A glutamate on a loop of the target, set between a glycine and a phenylalanine, faces a cluster of polar side chains from the starting nanobody. The target is a molybdenum cofactor sulfurase middle domain-containing protein from Bacillaceae, possibly just one domain of it.

Target sequence: MLIGYMKKIVRHPVKSFYGESVQKSKIMEYGLYGDRSHAYLDEKRKGEFLTITQFPEMVRYKARFAGEEFMDEYPKVEIMTPEGKVADWKDEEIIKEIENKSKRKISTIEYSPSHVPLGSIAEEHI

Starting nanobody: QVQLVESGGGLVQAEGSLRLSCLVSGDVYRILQIGWYRQAPGKQREFVARIVRDVKIYYADSVRGRFTISKDNSKKTLYLQMGSLQPEDTAVYYCRLEDDDEYWGQGTQVTVSS

Modelled complex:
Amino acid sequence: MLIGYMKKIVRHPVKSFYGESVQKSKIMEYGLYGDRSHAYLDEKRKGEFLTITQFPEMVRYKARFAGEEFMDEYPKVEIMTPEGKVADWKDEEIIKEIENKSKRKISTIEYSPSHVPLGSIAEEHI
Amino acid sequence: QVQLVESGGGLVQAEGSLRLSCLVSGDVYRILQIGWYRQAPGKQREFVARIVRDVKIYYADSVRGRFTISKDNSKKTLYLQMGSLQPEDTAVYYCRLEDDDEYWGQGTQVTVSS
């Protein structure tokens, strides 16, 4: 649920990657729009999130939303690698790079901007 | 504050079935993962099953084909349907939820007699 806007903030489109500075962001019930909405999963650990524990170099990858923010879908997520390559966060070469450096089999997952699954308490009490 | 309350444990004969429930209460705005773990006496807690972001389901190899994880968002409840139970499944079963923080339930005892 959209609550308002903030200015000059840092948000993280991809969990454990370096974030982006933005002039404003929608404020949702869970926090900033799209914050940690995208993640890599470690298939060797049965879908635990890939984090700096398994792949310390993650802090050197930068992620940003590239496009207009909608309530029913996220804009494209662009990654800048430590070497400066820019690509989509699900780009086949990026996935191979991450797998090679981390020695993990990974998959991708994202949260819907408008859906609040198990544990939602969006309804208000009177 | 988030609370997880497991129920449905008990004593059951080998080859029997049980259904565990985990009720999620409190202010949970977004769930990244939710699942089941278990701990047998003298052993480390081990992964059983999880749901990641409502879309991906994972099982430990030891329970795949016998256990089914599911949830009901309207009831804020996670389930574990356990079939073909064996004495080796005897353990305390815990519900785990991750949003920005990690939460655990108090556990429910499952005892499978031979």
């Amino acid at each position: 649920m959209l609550i308002g806007y903030m200015k000059k903030i840092v948000r993280h489109p991809v969990k454990s990657f370096y974030g982006e500075s933005v002039q404003k962001s929608k404020i949702m019930e869970y926090g900033l729009y799209g914050d940690r909405s995208h993640a890599y999963l470690d298939e060797k650990r049965k879908g635990e999130f890939l984090t700096i524990t398994q792949f310390p170099e993650m802090v050197r990858y930068k992620a940003r939303f590239a496009g207009e923010e909608f309530m029913d879908e996220y804009p494209k997520v662009e990654i800048m690698t430590p070497e400066g390559k820019v690509a989509d966060w699900k780009d086949e070469e990026i996935i191979k790079e991450i797998e090679n450096k981390s020695k993990r089999k990974i998959s991708t997952i994202e949260y819907s901007p408008s859906h609040v699954p198990l544990g939602s308490i969006a309804e208000e009490h009177i | 504050q988030v609370q997880l309350v497991e129920s449905g444990g008990g004593l059951v004969q080998a080859e029997g079935s049980l259904r565990l429930s985990c009720l999620v209460s409190g202010d949970v705005y977004r769930i990244l993962q939710i699942g089941w773990y278990r701990q047998a006496p003298g052993k480390q807690r081990e992964f059983v099953a999880r749901i990641v972001r409502d879309v991906k389901i994972y099982y430990a190899d030891s329970v795949r084909g016998r256990f089914t994880i599911s949830k009901d968002n309207s009831k804020k409840t996670l389930y574990l349907q356990m079939g073909s139970l064996q004495p080796e499944d005897t353990a305390v079963y815990y519900c785990r939820l991750e949003d920005d923080d990690e939460y655990w339930g108090q556990g429910t005892q499952v005892t499978v007699s031979s």

The structures and binding effects described here may be plausible, but all are computed and none is measured. Residues are numbered sequentially along each chain, with no antibody scheme.

That glutamate is the target's E48, which meets the binder's Q33, Y37, R50 and R96. The binder's CDR2 also reaches the target strand from S107 to E110, while CDR1 lies near the target's Y30, F49, Y111 and L118. Each step mutates the template, meaning the best design so far, and is judged against it.

What happens when CDR2 has a charge reversed by K56->E? The predicted effect is strongly negative. The lysine hydrogen-bonds to the target's S107 and the backbone of T108, and rests against I109. Glutamate is shorter and cannot donate those bonds, which probably explains the loss, although the variant cannot be placed reliably on the target. The template keeps K56.

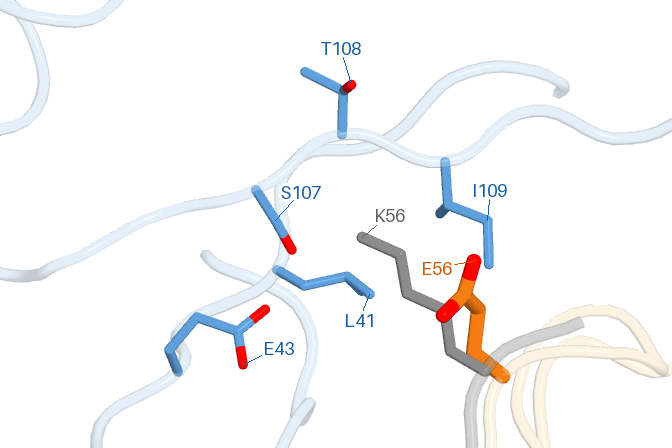
K56->E, laid onto the template's pose near the target's S107, T108 and I109, with the old side chain gray, the new one orange and target residues blue. Here and below, any dashes link polar atoms that lie close in one sampled model; the discussion ignores those that don't recur across predictions.

How does K56->W fare together with G26->D in CDR1? The predicted effect is negative, and the pose is uncertain. G26 has no lasting target contact, so suspicion falls on position 56, where a rigid ring may be unable to reproduce lysine's bonds. The mutations are not separated, and neither is kept.

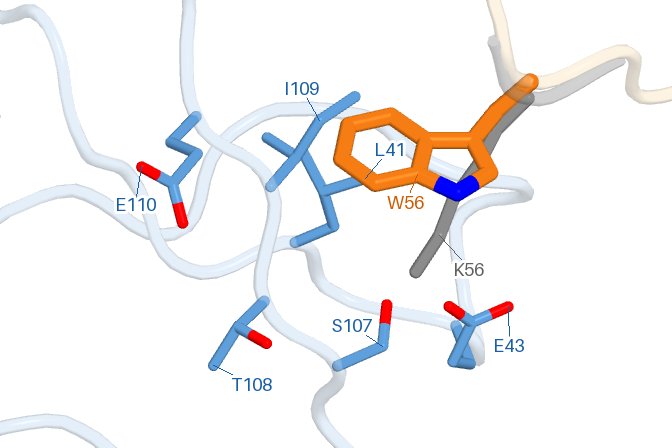
K56->W, laid onto the template's pose beside the target's S107, T108 and I109.

What about D27->Y in CDR1 with R50->Y in CDR2? Here the predicted effect is negative, so both are dropped. D27 only grazes the target's I121, whereas R50 forms a salt bridge with the target's E48 and a hydrogen bond to its K46 backbone. Tyrosine cannot supply the charge, a likely cause, though no dependable pose confirms it.

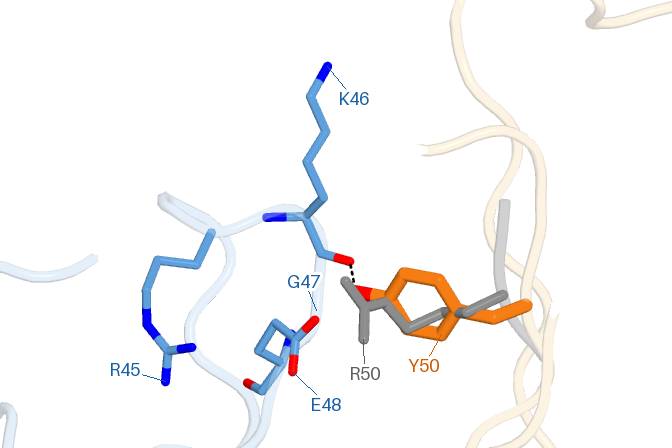
R50->Y beside the target's R45, K46, G47 and E48.

What does a larger side chain do in CDR1, as in V28->W? Its predicted effect is negative, and valine stays. V28 merely brushes the target's G119, S120 and I121, so little contact is there to lose. Tryptophan might crowd the loop, but its placement is uncertain and the contacts do not explain the result.

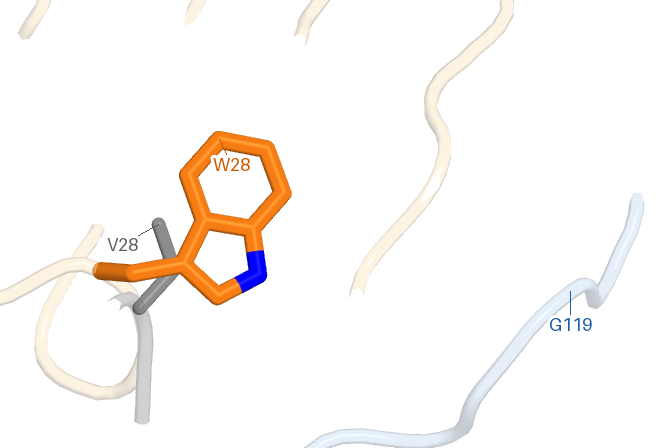
V28->W near the target's G119.

Suppose K56->E is combined with Y29->E in CDR1 and Y59->P in CDR2: what follows? A large negative effect is predicted, with no trustworthy pose. The binder's Y29 lies against the target's E29, Y30 and I121, so an acid here could be repelled by that glutamate. Y59 hardly reaches the target's K46, but proline could distort the backbone. K56->E alone is already very costly, so the others cannot be judged. None is retained.

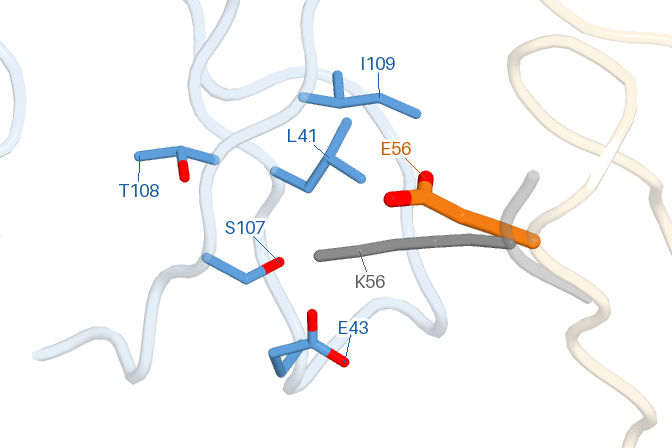
K56->E, laid onto the template's pose near the target's L41, E43 and I109.

How does the interface respond to Q33->D in CDR1? The predicted effect is neutral. Glutamine hydrogen-bonds to the target's E48 and touches F49; aspartate keeps F49 and bonds to Y111 instead. The pose shifts, so the binder's V52 and R53 gain contacts while I31, L32 and R50 lose some. These changes seem to cancel, and the template remains as it is.

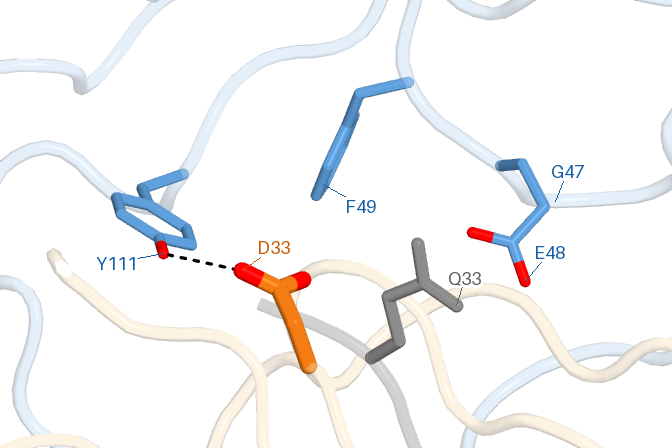
Q33->D among the target's G47, E48, F49 and Y111.

What comes of Y58->Q in CDR2? The predicted effect is negative. Tyrosine hydrogen-bonds to the target's E43 and lies across E43, K46 and G47. Glutamine can also donate a bond but lacks the reach and flat surface, which suggests that shape matters here. The variant has no reliable pose and is set aside.

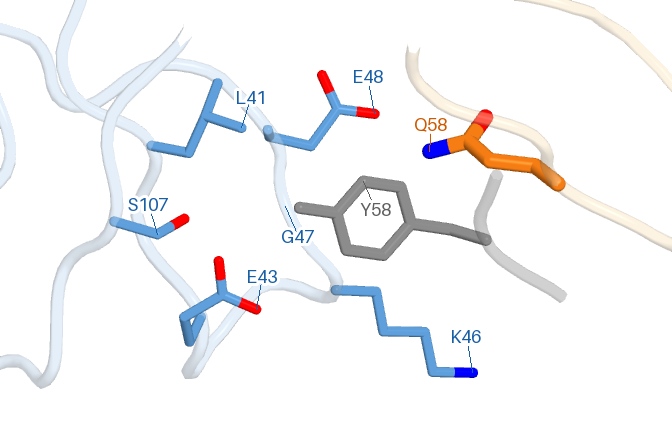
Y58->Q near the target's E43, K46 and G47.

What if three side chains shrink, through Y29->N and L32->A in CDR1 and R96->G in CDR3? Together they have a negative predicted effect and leave the pose unresolved. They remove the ring beside the target's Y30, the leucine against its F49 and a salt bridge to its E48. Any of these losses could be responsible, and the template is unchanged.

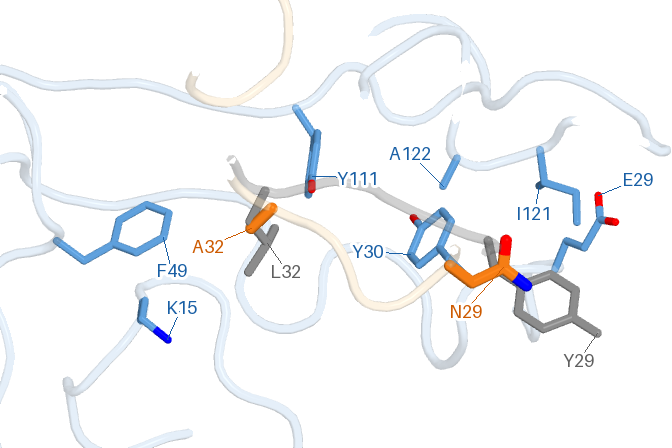
Y29->N and L32->A near the target's E29, Y30, F49 and Y111.

How do G26->P and L32->R, both in CDR1, compare with the template? Their predicted effect is about nil. Position 26 stays clear of the target, and arginine gives up leucine's contact with the target's F49. The binder's R53 picks up F49, perhaps compensating, while its Q33 trades the bond to E48 for one to the G47 backbone. Neither mutation is carried forward.

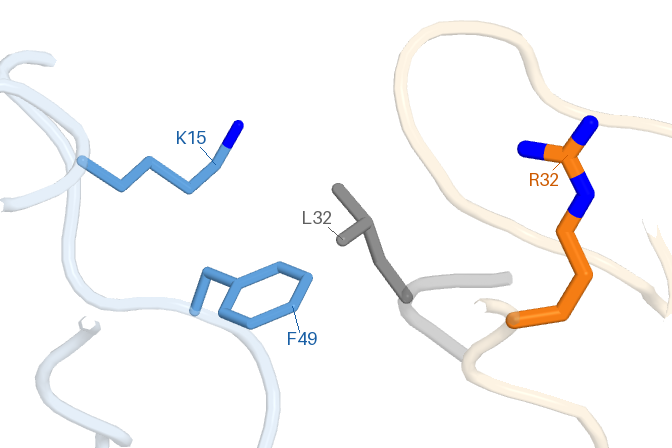
L32->R near the target's K15 and F49.

What results from R30->P and I31->L in CDR1, with R50->K? The predicted effect comes out negative, without a settled pose, and all three are discarded. R30 lies against the target's Y30 and Y111 and bonds to the backbone of D35, while I31 touches L118. Proline lacks arginine's reach and restricts the loop, and lysine offers fewer hydrogen-bond donors at position 50. The blame cannot be divided.

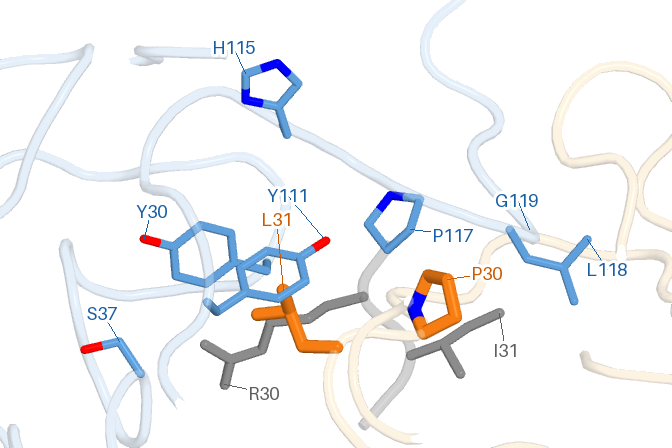
R30->P and I31->L, laid onto the template's pose near the target's Y30, Y111 and L118.

Now take two tryptophans, I34->W in CDR1 and D54->W in CDR2: what do they do? The pair has a negative predicted effect and is not kept. I34 scarcely meets the target's L118, and D54 sits against its P117. Bulk might disrupt the nanobody's core or crowd the interface, but with the pose in doubt the cause stays open.

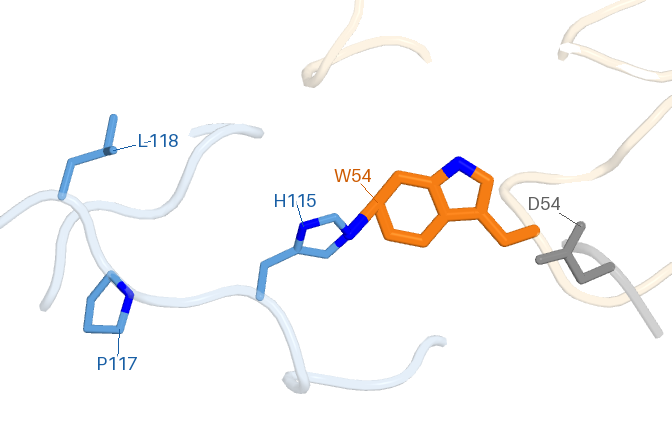
D54->W beside the target's H115, P117 and L118.

What is the effect of D27->S with R50->E and R53->I, the latter two in CDR2? It is predicted to be strongly negative. Position 50 now brings an acid to where the target's E48 had a positive partner, a plausible source of repulsion. Isoleucine also cannot make R53's hydrogen bonds to the target backbone at R36 and S37. No firm pose emerges, and the template stands.

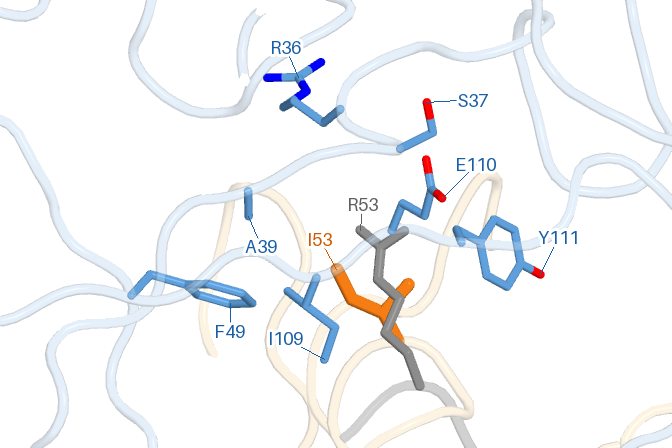
R53->I near the target's R36, S37, I109 and Y111.

And if D27->S is paired with R50->K? The predicted effect is negative, and arginine stays. Since D27 is marginal to the interface, the likelier explanation is that lysine cannot engage the target's E48 and K46 backbone at once, as arginine's broad guanidinium group can. This is inference, because the serine is also present and the pose is unreliable.

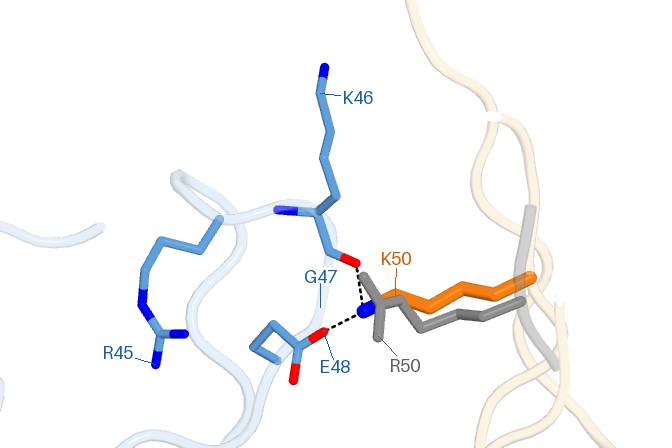
R50->K beside the target's K46, G47 and E48.

What does Y58->R do, given the target's acidic E43 nearby? The predicted effect is sharply negative, and the variant finds no convincing pose. Like glutamine, arginine lacks the ring that covers the target's K46 and G47, and its charge may also be repelled by K46. The template retains tyrosine.

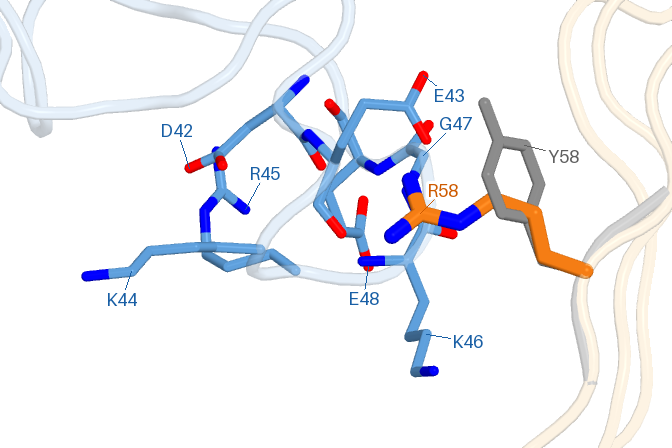
Y58->R, laid onto the template's pose near the target's E43, R45, K46 and G47.

What happens with one mutation in each CDR: R30->H, R53->M and E98->D? The predicted effect is positive, and this becomes the template. Histidine keeps the contacts at position 30 and adds the target's R36. Methionine loses arginine's backbone bonds but holds the target's S37, I109 and Y111 and adds F49 and E110, so a flexible nonpolar chain appears to suit this patch. The shorter D98 withdraws from the target's E48, possibly easing repulsion, and only skims F49. No mutation can be credited alone.

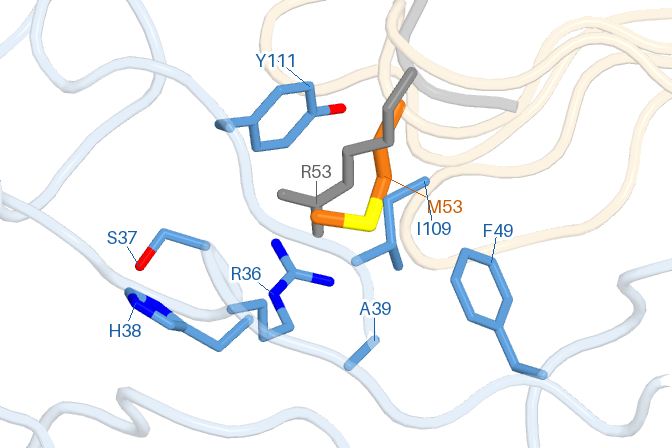
R53->M among the target's S37, F49, I109 and Y111.

What does restoring arginine by H30->R do? This has a positive predicted effect and is carried forward. Arginine keeps histidine's contacts with the target's Y30, D35, R36 and Y111 and extends to P117. That reach apparently outweighs having a like charge near the target's R36, and the binder's D98 being near E48 again. The previous gain therefore probably comes from M53, D98 or both.

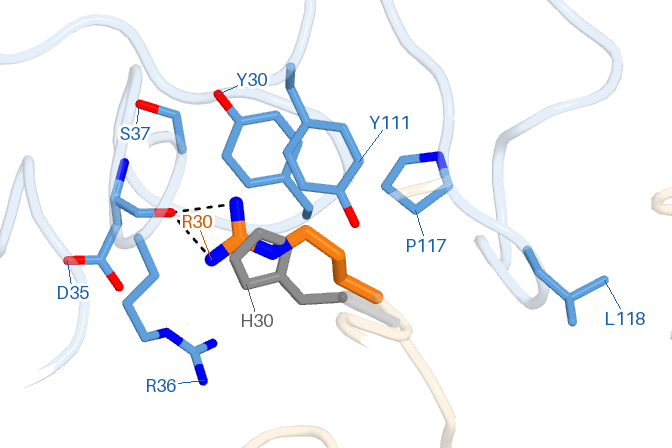
H30->R near the target's Y30, D35, R36, Y111 and P117.

How do Y29->R and L32->F work out in CDR1? The predicted effect is positive, and both enter the template. Position 29 touches the target only lightly, before and after, though arginine could complement the target's E29. Phenylalanine meets the same target residues as leucine now does: K15, R36, F49 and Y111. Its ring may fit better among these aromatic and cationic groups, and the binder's K76 also gains contact with L118. The contacts do not single out a cause.

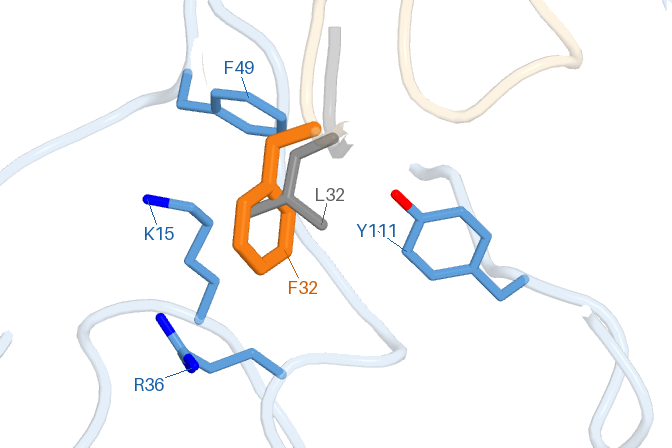
L32->F among the target's K15, R36, F49 and Y111.

What do R30->P and R96->Q do to this template? Their predicted effect is large and negative. Proline still touches the target's Y30 and makes a backbone bond to Y111, but loses the bond to D35. Glutamine forfeits the salt bridge to the target's E48, and the binder's F32 slips off K15 and R36. A new salt bridge from the binder's D100 to K15 seems not to compensate. Both arginines stay.

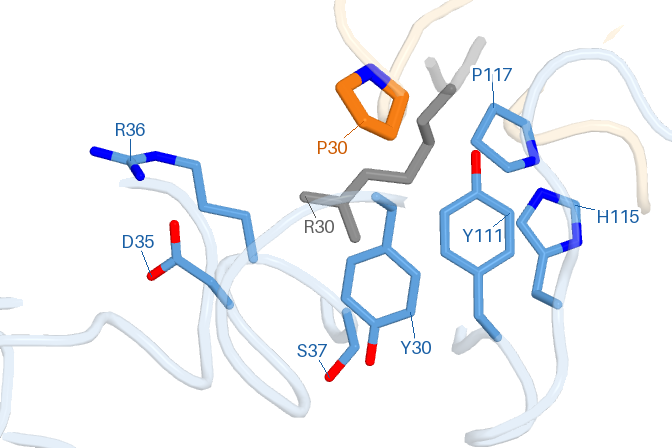
R30->P near the target's Y30, D35, R36 and Y111.

What about F32->Y, R50->F and Y58->M together? The prediction is a strongly negative effect, and none is adopted. Y32 keeps its neighbours and adds a hydrogen bond to the target's R36, so the damage probably lies elsewhere. F50 touches the target's G47 but loses the E48 salt bridge and the backbone bonds to R45 and K46. M58 still covers the target's K46 and G47 but loses L41 and the bond to E43.

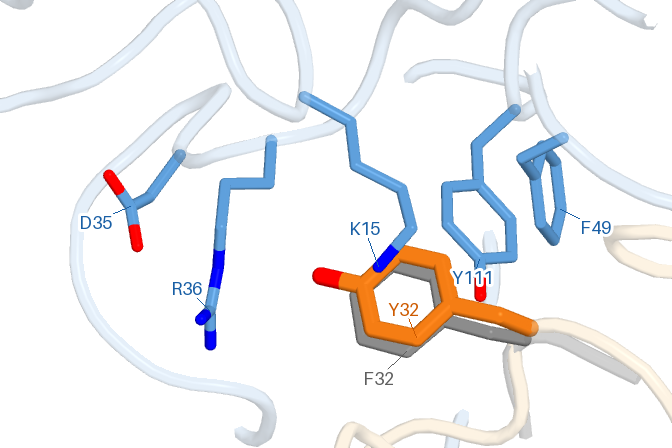
F32->Y among the target's K15, R36, F49 and Y111.

The best design overall carries Y29->R, L32->F, R53->M and E98->D. Its predicted effect relative to the start is strongly positive, with moderate confidence in the modelled interface.

Final nanobody: QVQLVESGGGLVQAEGSLRLSCLVSGDVRRIFQIGWYRQAPGKQREFVARIVMDVKIYYADSVRGRFTISKDNSKKTLYLQMGSLQPEDTAVYYCRLDDDDEYWGQGTQVTVSS

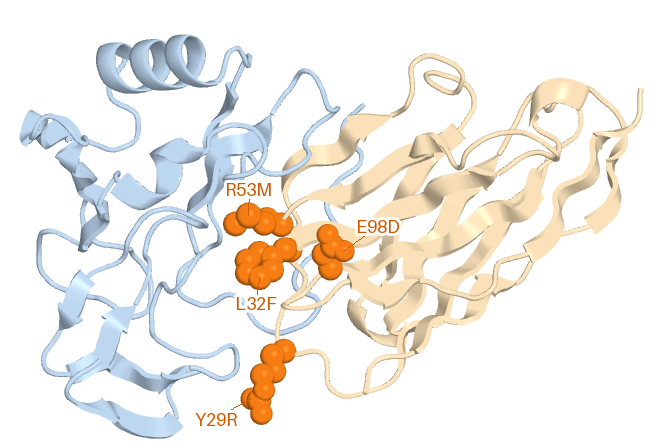
The whole final complex, with the target pale blue, the binder pale orange and side chains that differ from the start as orange spheres.

The predictions favor a binder that meets the target's E48 with arginines at positions 50 and 96. Every variant replacing either does worse, although always alongside other mutations, whereas the bond from the binder's Q33 appears exchangeable. Single mutations support lysine at 56, donating hydrogen bonds to the target's S107 and T108, and tyrosine at 58, bonding to its E43 while covering K46 and G47. Arginine is also preferred to histidine at 30, where it reaches across the target's Y30 and Y111 to the D35 backbone.

Around the target's F49 and Y111, the models lean toward nonpolar side chains: a flexible methionine at 53 and a phenylalanine at 32. These, like the binder's R29 and shorter acid D98, arrive in combination, so their separate worth is uncertain. The predictions argue against an acid at 56 or 50, a side chain without the ring at 58, proline at 30 and tryptophan at 28.